# Fitting a minibinder to a bacterial acetyltransferase-like enzyme

How can one small protein cover greasy side chains while satisfying the charged groups and backbone carbonyls beside them? That is the problem posed by a largely helical site on an acetyltransferase-like isoleucine patch superfamily enzyme from Bacillota. All structures and binding effects here are computed, and none has been measured.

Target sequence: MKTELEKCMAGENYNCHDEIFLGFKKTTRTLLSKYNSFSYGDKEEKREILGHLFGRIGINVSVGSPFICDYGCNIYIGNNVSVNMNCTFVDCNKITIGNNVLIASNV

Starting binder, 94 residues: SYVTYTQTTKLDPDKPAKAPKAKDENDGKLYPAFINFNPERGKARALVGDVDLLINYDKKTKTAKSVLVGDEDAKVTLKVDGDTLTLTVTKKKQ

Structure prediction before any mutation:
């Protein structure tokens, strides 16, 4: 029988209130709160946070603030990607962004 | 009582373990777990049992350190051996 974590990783319906996800949500909220608190020009600290937040992140990736997501760890980003500000990634299921992608603001 | 979870995984972000599991060393049962790698950043994020970890690692020096985000009573050991990262978590059972 699949666990709720196994269902989530498989893109199936799952109970997002299962306690195994509480750690994801706490960590993600902490990282996003810090990420969205930086002023213009604090790129290095934001890059450090993205490295922990996303399930995969390649080179030459920028993400504009503010940014919101459910978990972060279900977001996989390739190389040469720009995500403009005010984007929300609802990654309660896996989200994959390839290479050489521009995502407009407010998505 | 205490539970000790151990998860060993290969440092290869292109081949993440499908439905990864951590072993409870006391009873041998497998627990849901995961680990994600961002090698271009020297970062990882792992769930071992119910403990969420932020990991900084350096393949050249074969070092890693973690920051606990969840259970403050948990003790964590990280070992890097070649391409293999081993996570061991010991905590009070709820």

The binder meets the site mainly with its strands. Each variant changes the incumbent, the best binder so far.

## K43→A + L47→I + I55→R

What do these changes in strands 5 and 6 do? They are predicted to be severely damaging. No reliable pose emerges. Alanine cannot keep K43's salt bridge to target E48, but L47, against target I20 and F24, and I55, backbone-bonded to target H52, change too, so the blame is unassigned.

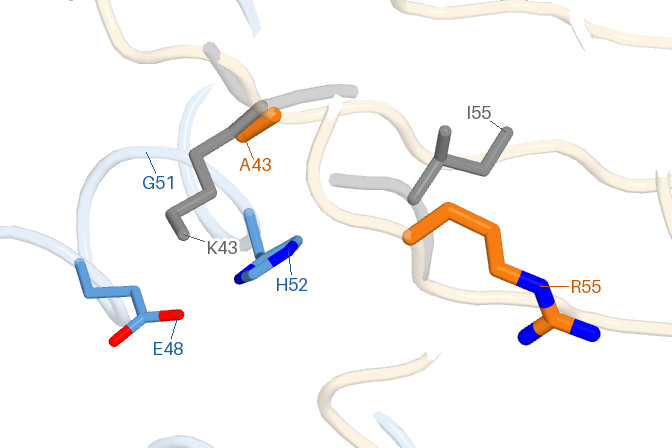
K43→A and I55→R near target E48, G51 and H52, with old side chains gray, new ones orange and target residues blue. The close-ups each come from a single predicted structure, whose polar contacts are dashed; only those that persist from model to model count as bonds in the text.

## D52→L

How does leucine compare with aspartate in strand 6? Predicted binding is much stronger, and this variant becomes the incumbent. Aspartate hydrogen-bonds to target T27, whereas leucine lies against T27, T30 and L31, whose methyl groups probably suit an uncharged neighbor. The pose shifts, giving binder F34 contacts with target I20, G23 and T27 while binder K21 loses its salt bridge to target E6.

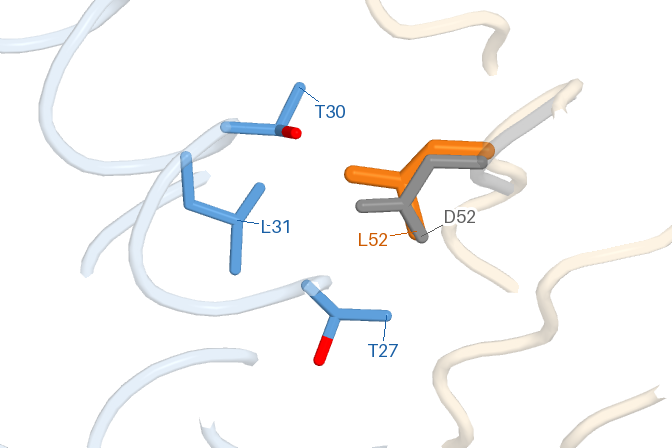
D52→L near target T27, T30 and L31, with the old binder laid onto the new pose.

## R41→P + L47→F + L52→T

What follows when one loop position and two strand positions change? The variant is inferior by the score. Proline loses R41's hydrogen bonds to the backbone of target G51 and F54, and threonine no longer reaches target L31. Phenylalanine keeps L47's partners, target K26 and T27. No single cause is isolated.

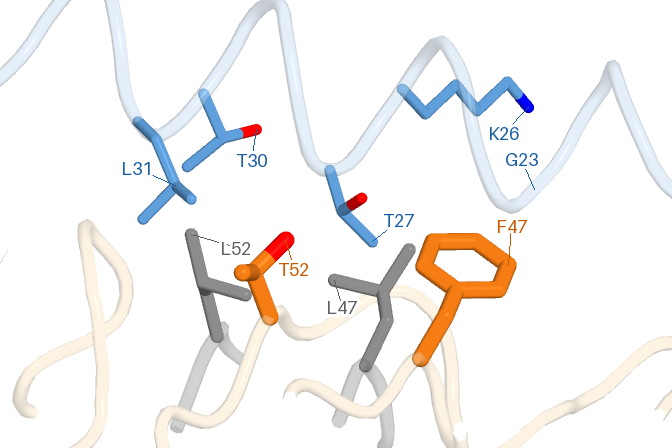
L52→T and L47→F near target K26, T27, T30 and L31.

## F34→V + N38→D + R45→A

How do these changes in strands 4 and 5 fare? They are predicted to destabilize the complex greatly. No dependable pose is found. N38 only grazes the target, but F34 covers target I20, G23, F24 and T27, and R45 hydrogen-bonds to target T27, T28 and the backbone of L53 and Y71. Shrinking both large residues plausibly removes too much support.

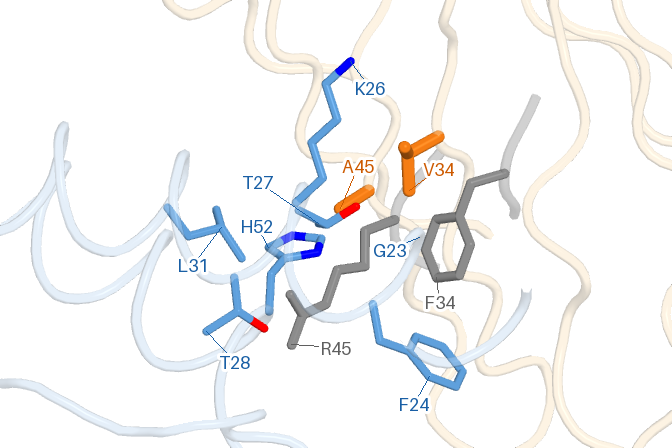
R45→A and F34→V near target G23, F24, T27 and T28.

## F34→A + R41→Q + R45→Q

What about one alanine and two glutamines? Predicted binding is far weaker. A34 touches only target G23, and Q41 makes only glancing contacts. Q45 bonds to target H52 in place of arginine's several partners, perhaps because it is shorter and has fewer hydrogen-bond donors. The individual costs cannot be separated.

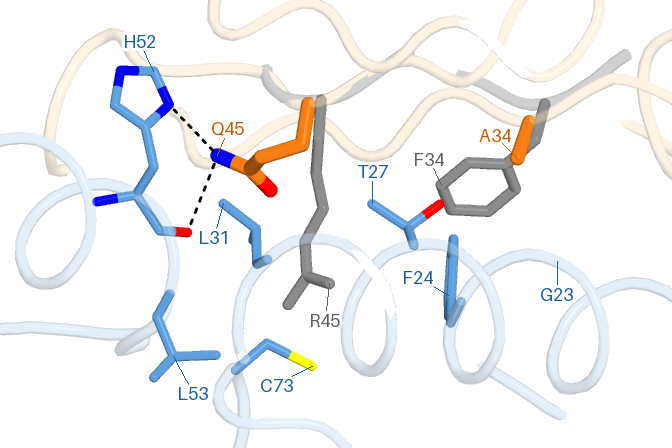
R45→Q and F34→A near target G23, F24, T27 and H52.

## A46→V

Does a larger side chain matter here in strand 5? It is predicted to be damaging. Neither residue touches the target consistently, so the contacts do not explain the result.

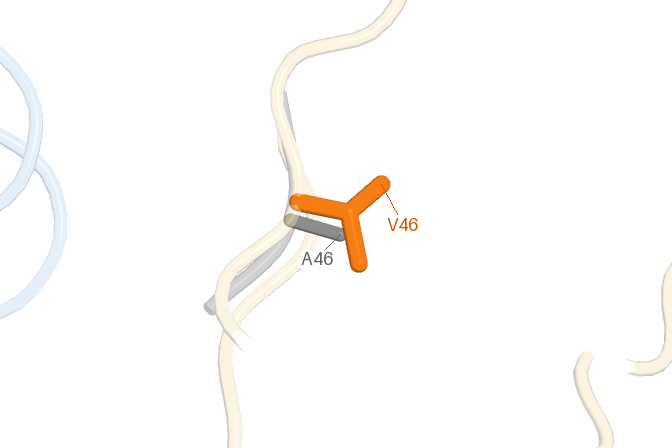
A46→V, with no target residue close enough to be drawn.

## N56→H

What does histidine do in strand 6? It is predicted to destabilize the complex. Asparagine hydrogen-bonds to target E48 and H52, while histidine keeps no lasting contact. The compact amide probably fits a geometry that the ring cannot match.

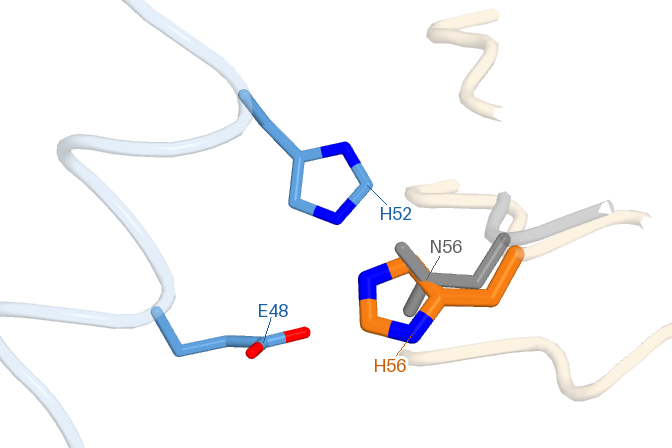
N56→H near target E48 and H52.

## F34→L + R41→Y + L52→A

How does this combination compare? It is inferior by the score. The pose shifts, and L34 meets target L5, M9 and F24, leaving I20, G23 and T27. A52 only brushes the helix that leucine covers. Y41 finds target R47, G51 and I57 and bonds to the backbone of G58, but the new contacts apparently do not compensate.

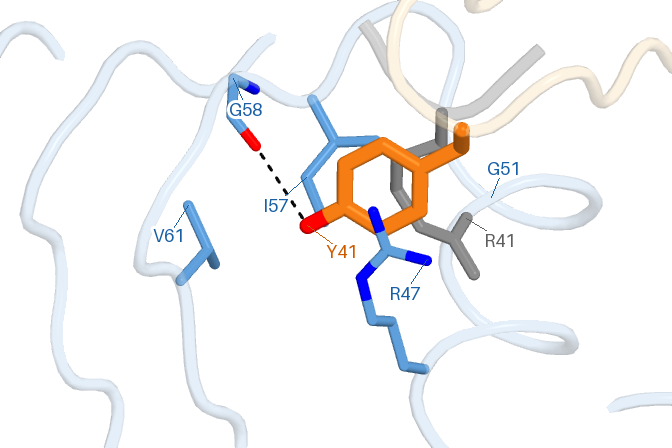
R41→Y near target R47, G51, I57 and G58, with the old binder laid onto the new pose.

## R41→Y

What does this loop change do alone? It is predicted to be tolerated, leaving the incumbent in place. Tyrosine still rests on target R56 and trades backbone bonds with G51 and F54 for one with I57, while binder E40 gains a salt bridge to target R56. This suggests that the previous variant suffers from its changes at 34 or 52.

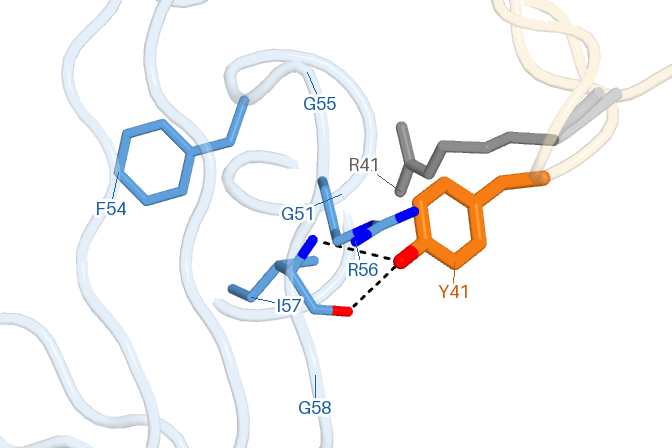
R41→Y near target G51, F54, R56 and I57.

## N36→V + R45→D + L52→W

What comes of changing three neighboring strands? Predicted binding weakens drastically. No credible pose remains. Aspartate reverses R45's charge and cannot replace its hydrogen-bond donors, tryptophan may crowd target T27, T30 and L31, and valine replaces an asparagine beside target F24. Any of them could contribute.

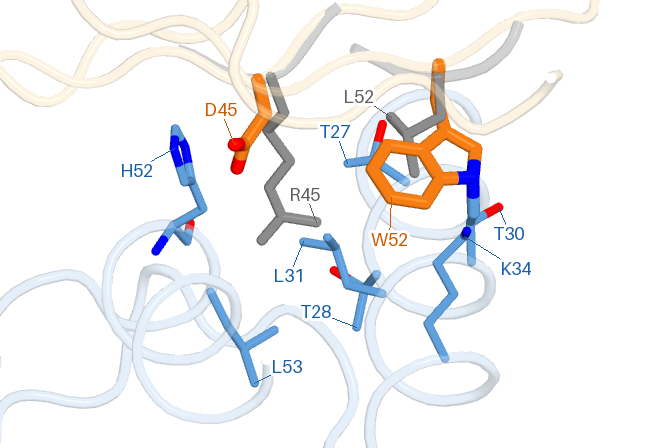
R45→D and L52→W near target T27, T28, T30 and L31.

## R41→D + L52→V + V67→I

How does an acidic loop residue fare alongside two aliphatic swaps? The variant is superior by the score and becomes the incumbent, with all three changes carried forward. D41 hardly meets target G51, and V52 keeps target T27 and T30 but gives up L31. In strand 7, the longer I67 settles against target E48, which valine only skims. Binder R45 and V69 gain contacts with target L53 and T30, respectively. Closer packing may explain the gain, though no one change earns the credit.

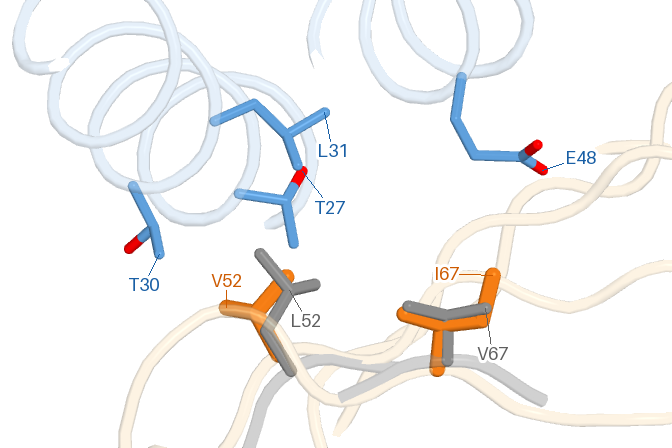
L52→V and V67→I near target T27, T30, L31 and E48.

## F34→R

Can arginine stand in for phenylalanine in strand 4? The change is predicted to be highly damaging. Of the ring's four target partners, only I20 remains, and binder A17 and A19 lose contacts too. A flexible, charged side chain seems a poor cover for this largely nonpolar patch.

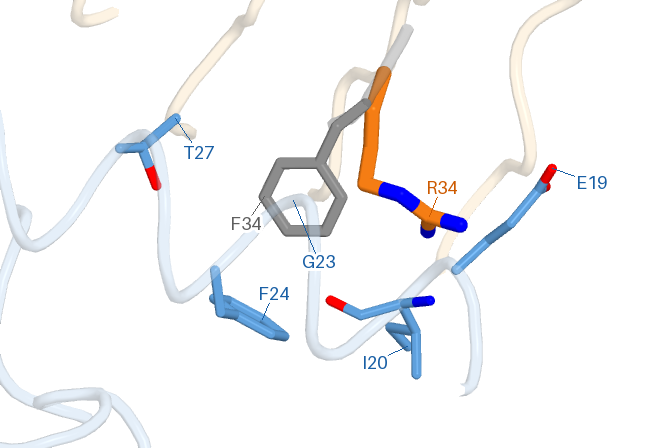
F34→R near target I20, G23, F24 and T27.

## K18→F + L54→F + I55→Y

What do three aromatic residues bring? Predicted binding is weaker. F18 remains marginal, and Y55 preserves the backbone bond to target H52. F54 keeps target L31 and H52 but exchanges E48 and I49 for T27, while binder R45 loses target L31 and L53. The ring at 54 may disturb neighboring packing, but it is not tested alone.

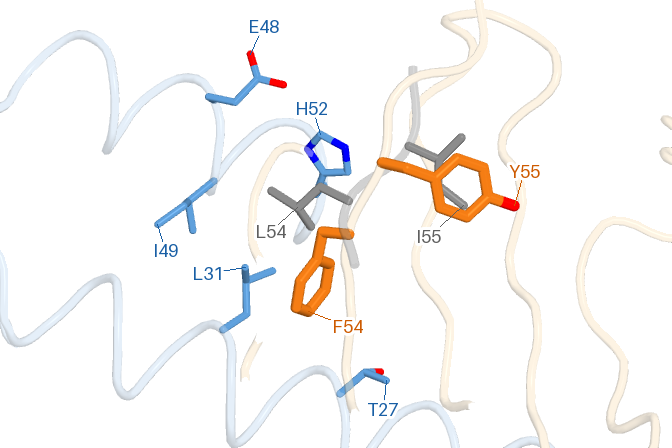
L54→F and I55→Y near target T27, L31, E48, I49 and H52.

## K43→T

How does threonine serve in strand 5? It is predicted to destabilize the complex. It touches target H52 but loses G51 and the salt bridge to E48, and binder R45 sheds several contacts. Lysine's reach and positive charge both appear useful here.

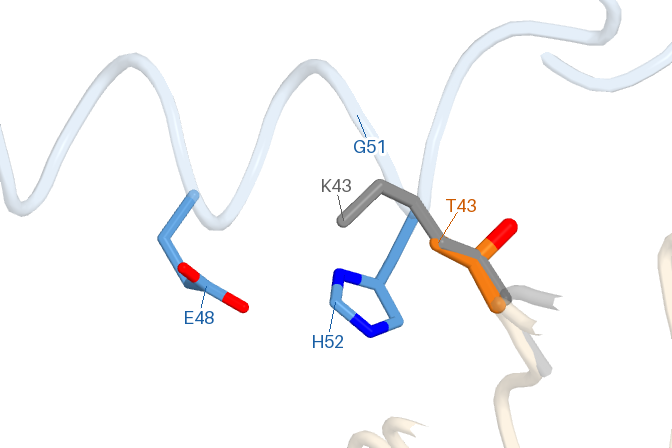
K43→T near target E48, G51 and H52.

## N56→H

What does this change do in the current incumbent? The variant is markedly inferior by the score. Histidine just brushes target H52, and both of asparagine's hydrogen bonds, to target E48 and H52, disappear. Losses in two backgrounds support a preference for the amide.

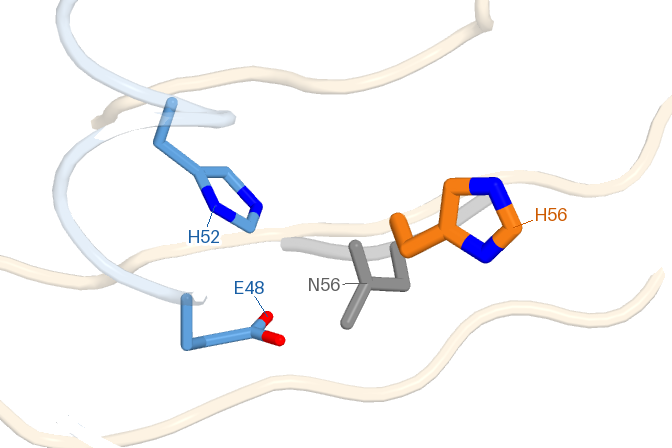
N56→H in the current incumbent, near target E48 and H52.

## F34→S

What happens with a small polar residue in strand 4? Predicted binding is much weaker. Serine scarcely reaches target G23 and leaves I20, F24 and T27. Since bulky arginine also fares badly, this position probably needs a broad nonpolar face as well as size.

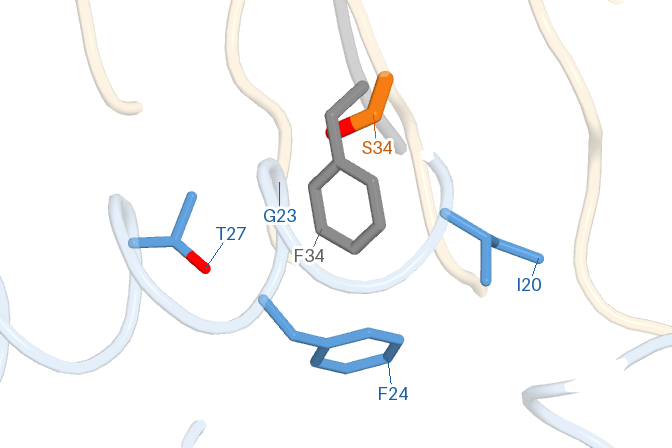
F34→S near target I20, G23, F24 and T27.

## The resulting binder

The best design carries R41→D + D52→V + V67→I. Its predicted binding is far stronger than the starting binder's, and its interface is modelled with confidence.

Final sequence: SYVTYTQTTKLDPDKPAKAPKAKDENDGKLYPAFINFNPEDGKARALVGDVVLLINYDKKTKTAKSILVGDEDAKVTLKVDGDTLTLTVTKKKQ

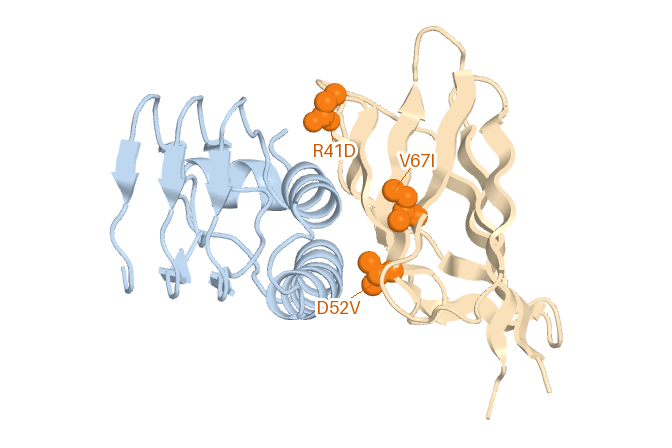
The whole final complex, with the target pale blue, the binder pale orange and side chains that differ from the start as orange spheres.

## What does this target want?

The predictions favor phenylalanine at binder position 34, over target I20, G23, F24 and T27, and a medium aliphatic residue at 52, against target T27 and T30. Binder L54, I67 and V69 extend the packing.

The favored polar residues are binder K43, paired with target E48, and N56, bonded to target E48 and H52. Binder R45 appears central, bonding to target T27, T28 and several backbone groups, although it is only ever changed alongside other residues. Loop position 41 is more permissive.

The predictions argue against arginine or serine at binder position 34, threonine at 43, aspartate at 52 and histidine at 56. They also disfavor valine at 46, showing that even a position with no steady target contact can matter.